Side-chain swaps in a minibinder against a Sedimenticola DUF72 protein

The target is a DUF72 domain-containing protein from Sedimenticola, or possibly one domain of it.

Target sequence: MVSELTIGAVGWNHSAWSEQFYPDDLPPEWRLSYYANEFQTVVLPLECWLAGDHEQLDGWREDVSDRFHFVLDITGMAAGDVEAMGPLGRCQAALGDRLAGAVSWMPLTEPVRERVRSRLGEARFLAVTGSLEQEPAVQVAEDGITLCALVAGEAVSDLKSLRSVLESLSVRIRGAVSPMLFFSGRPPPIKVMREAAILWQLLSGLQR

Starting binder: MDIEGVNGNSRESIRELYALFKKELKEARDNGEMTDKEVRKAHRKALRKLAELYMKVYRKEQLKELGLSDD

Predicted complex (target, then binder):
Amino acid sequence: MVSELTIGAVGWNHSAWSEQFYPDDLPPEWRLSYYANEFQTVVLPLECWLAGDHEQLDGWREDVSDRFHFVLDITGMAAGDVEAMGPLGRCQAALGDRLAGAVSWMPLTEPVRERVRSRLGEARFLAVTGSLEQEPAVQVAEDGITLCALVAGEAVSDLKSLRSVLESLSVRIRGAVSPMLFFSGRPPPIKVMREAAILWQLLSGLQR
Amino acid sequence: MDIEGVNGNSRESIRELYALFKKELKEARDNGEMTDKEVRKAHRKALRKLAELYMKVYRKEQLKELGLSDD
Repeated sequence: MVSELTIGAVGWNHSAWSEQFYPDDLPPEWRLSYYANEFQTVVLPLECWLAGDHEQLDGWREDVSDRFHFVLDITGMAAGDVEAMGPLGRCQAALGDRLAGAVSWMPLTEPVRERVRSRLGEARFLAVTGSLEQEPAVQVAEDGITLCALVAGEAVSDLKSLRSVLESLSVRIRGAVSPMLFFSGRPPPIKVMREAAILWQLLSGLQR
Repeated sequence: MDIEGVNGNSRESIRELYALFKKELKEARDNGEMTDKEVRKAHRKALRKLAELYMKVYRKEQLKELGLSDD
């Protein structure tokens, strides 16, 4: 039996989710807590966590349960982007055990990797290792213990494509601790994410 | 106000509870019973509970609109 797969989106604060995922009258400050009632992980885009001050980061930690985990997207941090190292450390300090790690979907140089690692404390640094075998739309980032996968929701909008990805992922994540699958998009498609959660449960039962 | 035991039956009633709770927190801060930090913590705890109730009510409403409940 493979590890439980945690499904989430890139970002939680999508205005285009209004009247789809979020009720049209949901106060914006409720969105993270509302999201966290259905999904237990989220990627914070670079611009999102860079802008976070201590009060906002504390609030995000308090808006979710102790089983919820944030992942910071550090893709696009240039080697000379020293402005991001302070905010990275601030996120680690404020989010604490709610921070699973940081992910880069592009290769980083070793000096950048060492500086990132020095700011993460016990949180993981997940570096891209390539695409999922036979699923080029699915990127994989890992650190040898845990793994994140990323897919654009439109690439897997039909059930056959989604099932193919999940079957390949089930093999790939054997032995991984707390693996995660993230959906991107404008917005990430909530329907597909829900279908993925259901289909994963069915595939896990069949593989027993 | 103890928000942990609250049950809301409609989105409107839940929004009304939130408005009342915010008013109570403002009064507690204004009269010195709570610090700004205590108010923020209480607000966020209530927000988690109210968001949970909102999701449950909204999903029930969506099922009724699709004819998937006994309404």

All structures and binding outcomes here were computed rather than measured, and reflect how a predictive model judged each interface.

The first step, M55K, came out far behind the starting design in the prediction. Met55, on the binder's second helix, had rested against target Phe21, Tyr34, Asn37 and Glu38, whereas the lysine variant could not be placed reliably. A charged amine probably suited this partly aromatic patch poorly, even with a glutamate nearby. The starting design remained the template for further swaps.

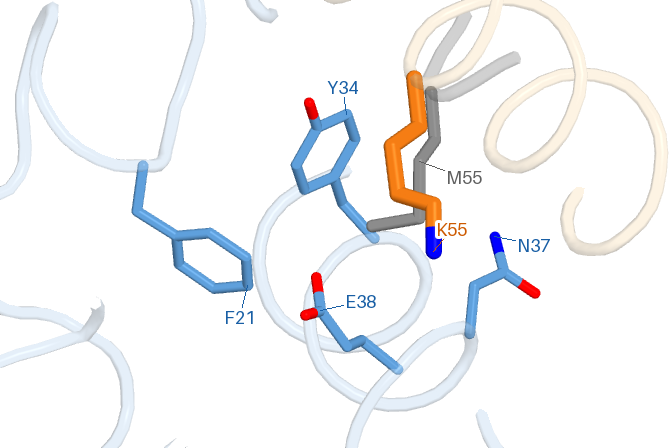
M55K beside target Phe21, Tyr34, Asn37 and Glu38, with the old side chain in gray, the new one in orange and target residues in blue. Here and below, any dashes link polar atoms that lie close in one sampled model; the discussion ignores those that don't recur across predictions.

With R59E, the modelled interaction got weaker. Binder Arg59 had formed a salt bridge with target Glu38 while lying near the like charge of target Arg194. Glutamate made no lasting contact with either. Binder Tyr54 gained a hydrogen bond to the target's Asp25 backbone, but binder Glu52 and Met55 lost touch with target Asn37 and Phe21, respectively. The salt bridge apparently outweighed the nearby repulsion, and Arg59 stayed.

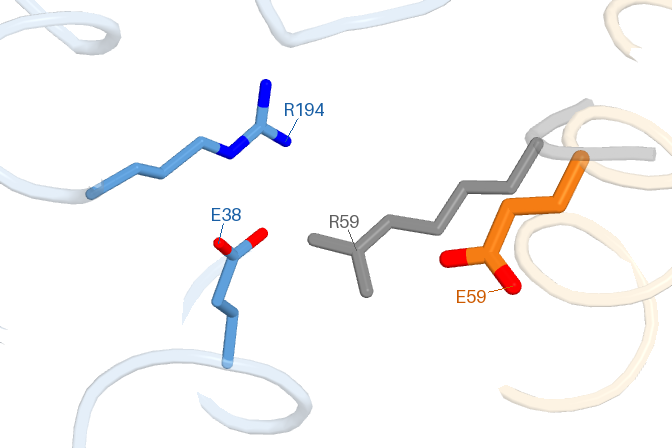
R59E with target Glu38 and Arg194.

I14F+Q62D gave a much poorer predicted binder. Ile14, on the binder's first helix, had leaned on target Trp30, while binder Gln62 only grazed target Gln20. The variant had no trustworthy placement. Phenylalanine may have crowded the tryptophan, or aspartate may have been unwelcome near an acidic surface, but the effects could not be separated. Neither swap was kept.

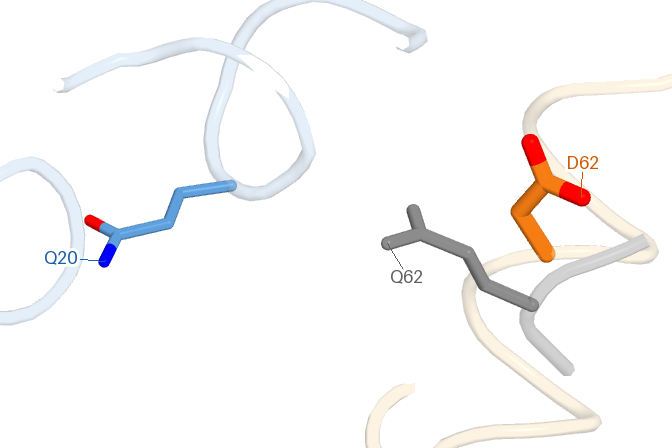
Q62D near target Gln20, with the variant overlaid on the template's pose.

The next step, K41R+M55K, was inferior to the template by the score. Binder Lys41 had made no consistent target contact, and the model could not settle on a binding mode for the variant. As in the first step, the likely cost was losing methionine's fit against target Phe21 and Tyr34. The pair was dropped.

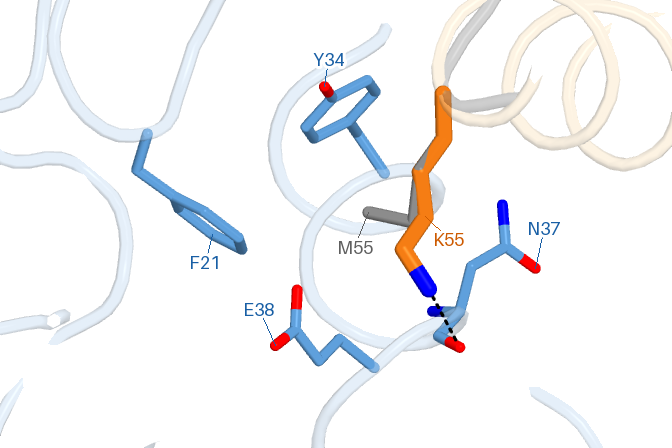
M55K among target Phe21, Tyr34, Asn37 and Glu38.

I14R+R40Q fell well behind in the prediction. The first swap put a charge where binder Ile14 had met target Trp30, and the second removed one from Arg40, a second-helix residue that just brushed target Glu55. No dependable pose emerged, and this step alone could not apportion the loss. The template was unchanged.

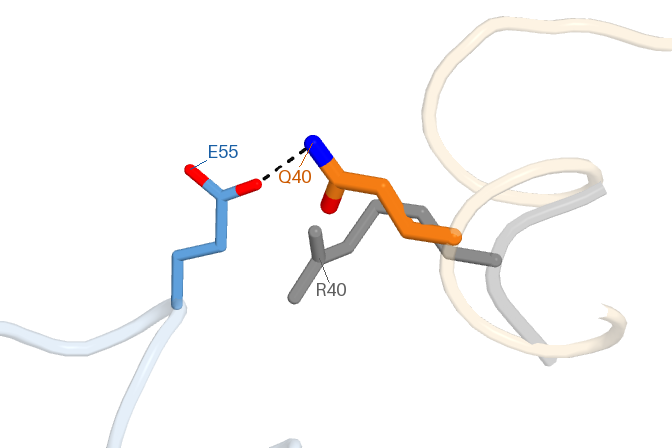
R40Q near target Glu55.

I14R by itself was also a far poorer predicted binder, so this swap was enough for a large loss without R40Q. Again the binder's position was uncertain. Arginine can stack on tryptophan, but the spot beside target Trp30 seemed to prefer a compact hydrocarbon, a reading also consistent with the phenylalanine variant. Ile14 was retained.

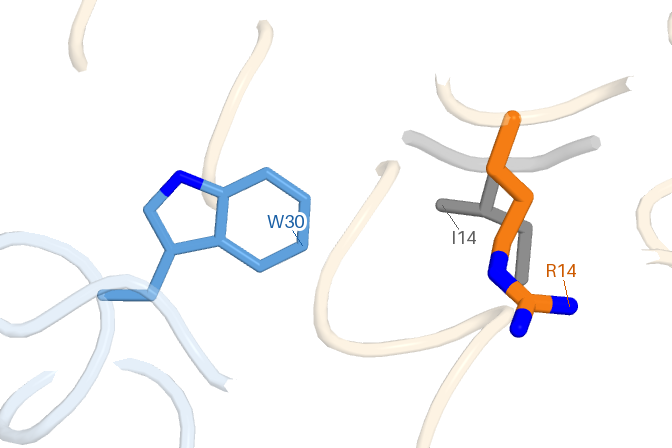
I14R against target Trp30, with the variant superimposed on the template's pose.

R48Q weakened the modelled interaction. Arg48, on the binder's second helix, had hydrogen-bonded to the backbone of target Glu62 and lain against target Asp63 and Val64. Glutamine kept that bond, added one to the Val64 backbone and still touched Asp63. The extra hydrogen bonding brought no predicted benefit, perhaps because a positive charge mattered more beside these acidic residues. The swap was set aside.

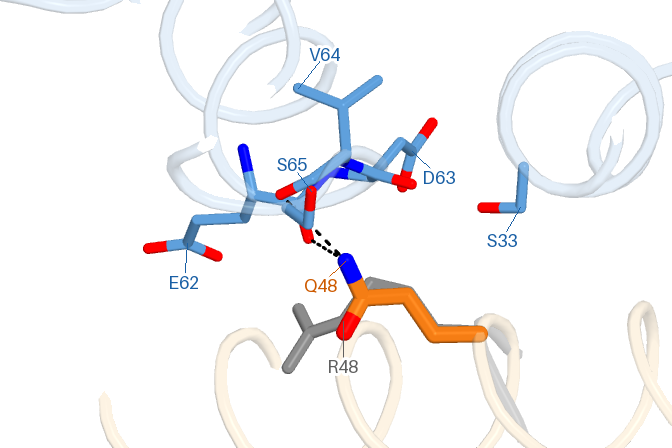
R48Q with target Ser33, Glu62, Asp63, Val64 and Ser65.

R48L likewise came out behind in the prediction. Leucine touched only target Val64, giving up the backbone bond to Glu62 and the contact with Asp63. Binder Arg44 also lost its salt bridge to target Asp63, and binder Met55 parted from target Phe21. With neutral polar and hydrophobic replacements both trailing, arginine's reach and charge looked useful here, and it stayed.

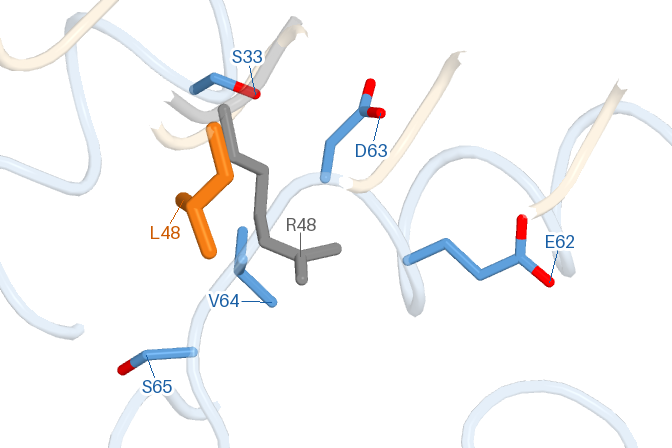
R48L with target Ser33, Glu62, Asp63, Val64 and Ser65.

R44F+R48S was greatly inferior by the score. Binder Arg44, a helical turn from Arg48, had lain along target Gly59, Glu62 and Asp63, forming a salt bridge with the aspartate. The variant could not be positioned with any certainty. Removing both arginines probably left this acidic stretch without adequate polar partners, though each swap's share was unknown. Both were discarded.

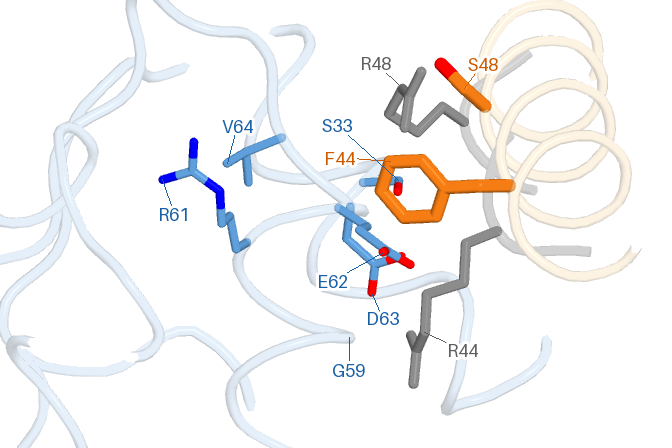
R44F+R48S facing target Ser33, Gly59, Arg61, Glu62, Asp63 and Val64.

The modelled interaction got much weaker with R44H+Y54Q. Besides replacing the arginine that paired with target Asp63, this step removed binder Tyr54, whose ring had nestled among target Pro23, Asp25, Leu26 and Trp30 while its side chain also hydrogen-bonded to Asp25. No convincing pose was found. Glutamine could hardly reproduce that broad aromatic surface, but either swap might have contributed, and the template stood.

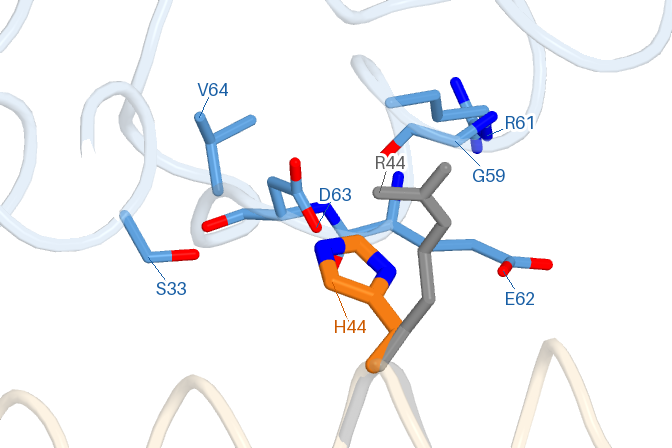
R44H near target Ser33, Gly59, Arg61, Glu62, Asp63 and Val64, with the variant overlaid on the template's pose.

Y58Q produced a far poorer predicted binder. Tyr58, further along the binder's second helix, had rested on Pro23 in a target loop, and without it the binding mode became unclear. Aromatic rings stack well against proline, so this modest-looking contact may have helped anchor the helix. Tyr58 was kept.

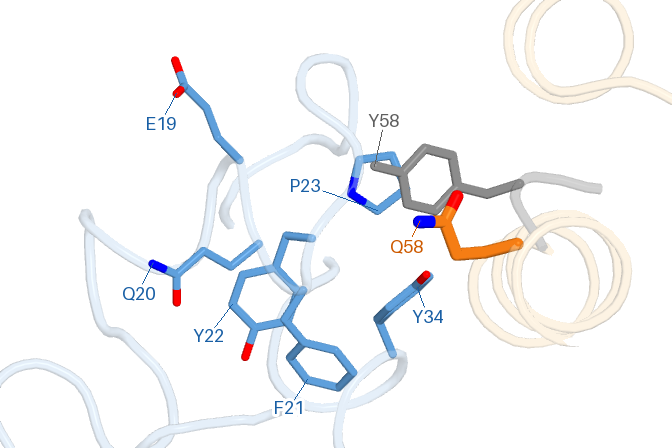
Y58Q beside target Glu19, Gln20, Phe21, Tyr22, Pro23 and Tyr34.

L47N came out ahead in the prediction. Leu47, on the binder's second helix, had touched target Glu29 and Trp30. Asparagine gave up the Glu29 contact but stayed against Trp30 and hydrogen-bonded to it, and binder Ala51 now reached that tryptophan too. The new bond or a better fit around the ring may have helped. This variant became the template.

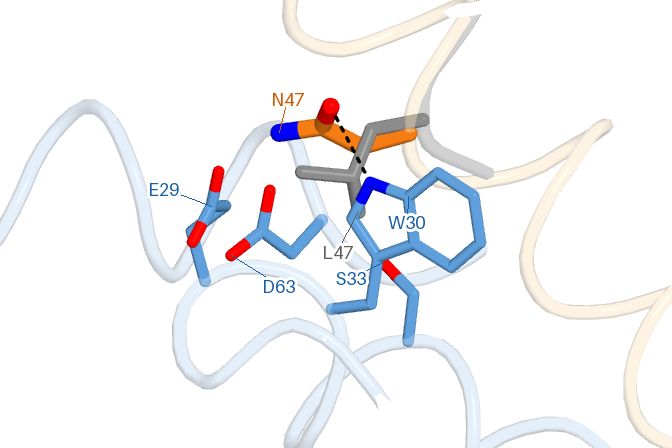
L47N with target Glu29, Trp30, Ser33 and Asp63.

R15N was far inferior to the new template by the score. Arg15, on the binder's first helix, had formed a salt bridge with target Asp25, whereas asparagine only skimmed target Asp25, Pro27 and Trp30. Binder Arg11 no longer lay against Asp25, and binder Met55 lost target Phe21. New contacts from binder Tyr18 to target Pro27 and Glu29, and a salt bridge from binder Arg40 to target Glu55, did not compensate. The acidic loop seemed to need a long, positive partner, so Arg15 stayed.

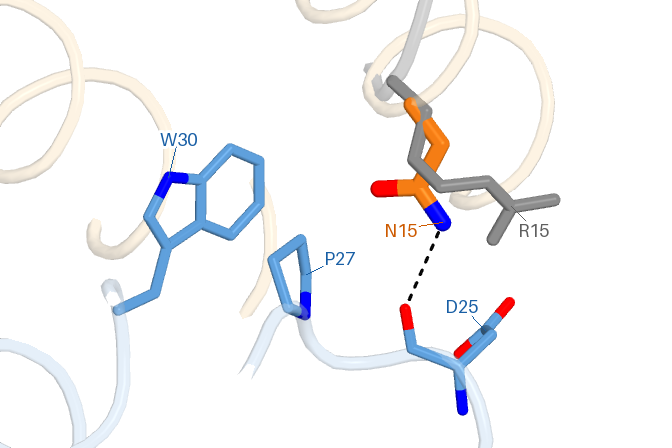
R15N near target Asp25, Pro27 and Trp30.

S13E+N47I made a better predicted binder. Position 13, on the binder's first helix, had no persistent target contact as either serine or glutamate. Ile47 sat against target Trp30 without asparagine's hydrogen bond. Binder Ala51 lost its contact with Trp30, and binder Tyr18 its hydrogen bond to target Glu29, so the contacts did not explain the gain. Since leucine and isoleucine are both hydrophobic, shape may have mattered more than polarity at position 47, but S13E could also have been responsible. Both swaps entered the template.

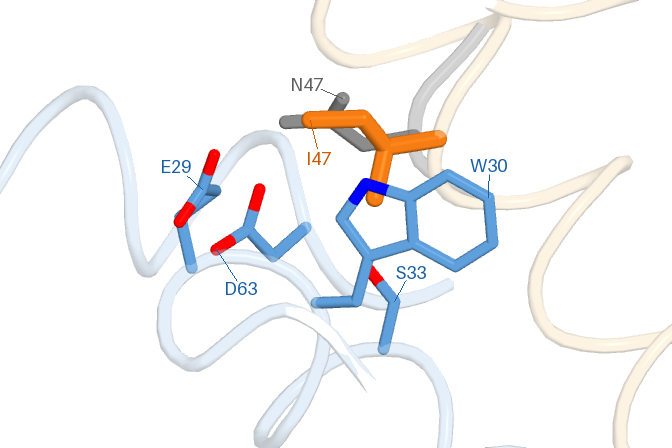
N47I with target Glu29, Trp30, Ser33 and Asp63.

R48K+A51W came out a long way behind in the prediction. In this template binder Arg48 touched target Asp63, and binder Ala51 sat close against Ser33 and Tyr34 on a target helix. The variant yielded no credible pose. Tryptophan may have been too large for alanine's space, and lysine, though positive, lacks arginine's broad hydrogen-bonding tip. Neither was tested alone, and neither was kept.

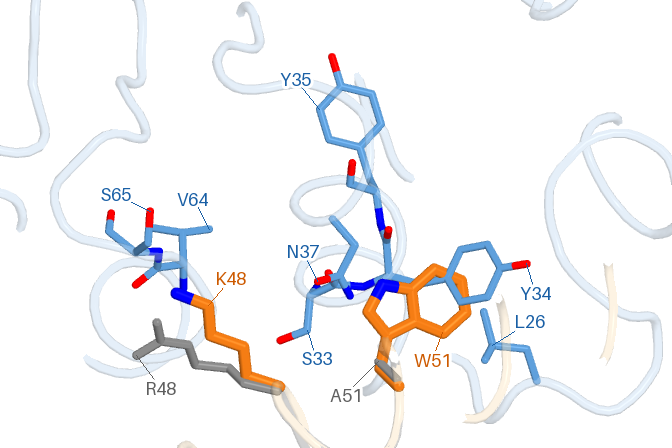
R48K+A51W near target Leu26, Ser33, Tyr34, Tyr35, Asn37, Val64 and Ser65, with the variant superimposed on the template's pose.

With R44H alone, the modelled interaction got stronger. Histidine still lay against target Gly59 and Glu62, and it replaced arginine's salt bridge to Asp63 with a hydrogen bond and close contact. Binder Arg40 also came to rest on target Glu55. A compact polar ring may have fitted this acidic stretch more snugly. The result pointed toward Y54Q as the trouble in the earlier pairing, although the template had changed since then. His44 was carried forward.

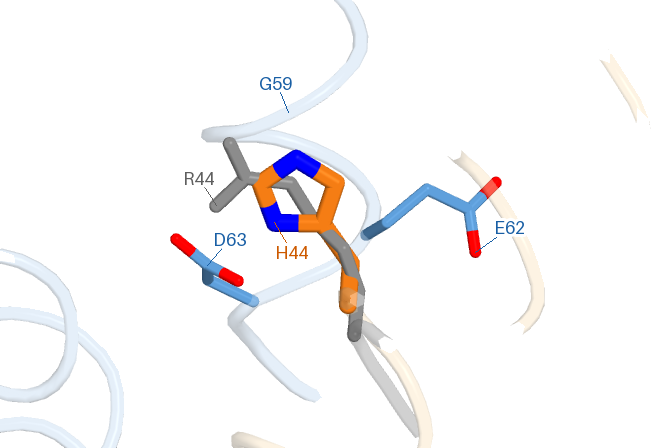
R44H against target Gly59, Glu62 and Asp63.

The best design overall carried S13E+R44H+L47I and was a far better predicted binder than the start, with a confidently modelled interface.

Final binder: MDIEGVNGNSREEIRELYALFKKELKEARDNGEMTDKEVRKAHHKAIRKLAELYMKVYRKEQLKELGLSDD

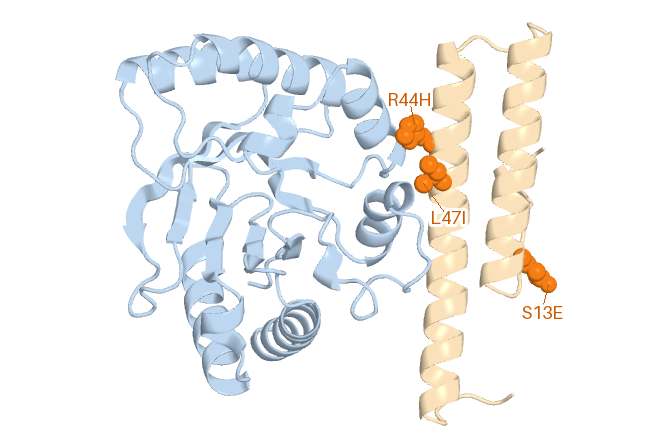
The whole final complex, with the target in pale blue, the binder in pale orange and the side chains that differ from the start as orange spheres.

Against this target, the predictions favor a largely hydrophobic center around target Trp30, supplied by binder Ile14, Tyr18, Ile47, Leu50 and Tyr54. They favor tyrosines at binder positions 54 and 58 over target Pro23, methionine at 55 against target Phe21 and Tyr34, and probably a small residue at 51 beside target Ser33. Position 47 accepted both asparagine and isoleucine. Of these positions, 18 and 50 were never varied, and 51 and 54 changed only in pairs.

Around that center, the predictions favor positive or hydrogen-bonding partners for the target's acidic residues. In the final model binder Arg11 paired with target Asp24 and Asp25, Arg15 with Asp25, Arg40 with Glu55, and Arg59 with Glu38. Binder Lys41, His44 and Arg48 lined the stretch around target Glu62 and Asp63, where histidine was preferred to arginine at 44. The changes to avoid, by these predictions, are a positive charge at binder position 14 or 55, glutamine in place of Tyr58, loss of the arginine at 15, 48 or 59, and probably extra bulk at 14 or 51.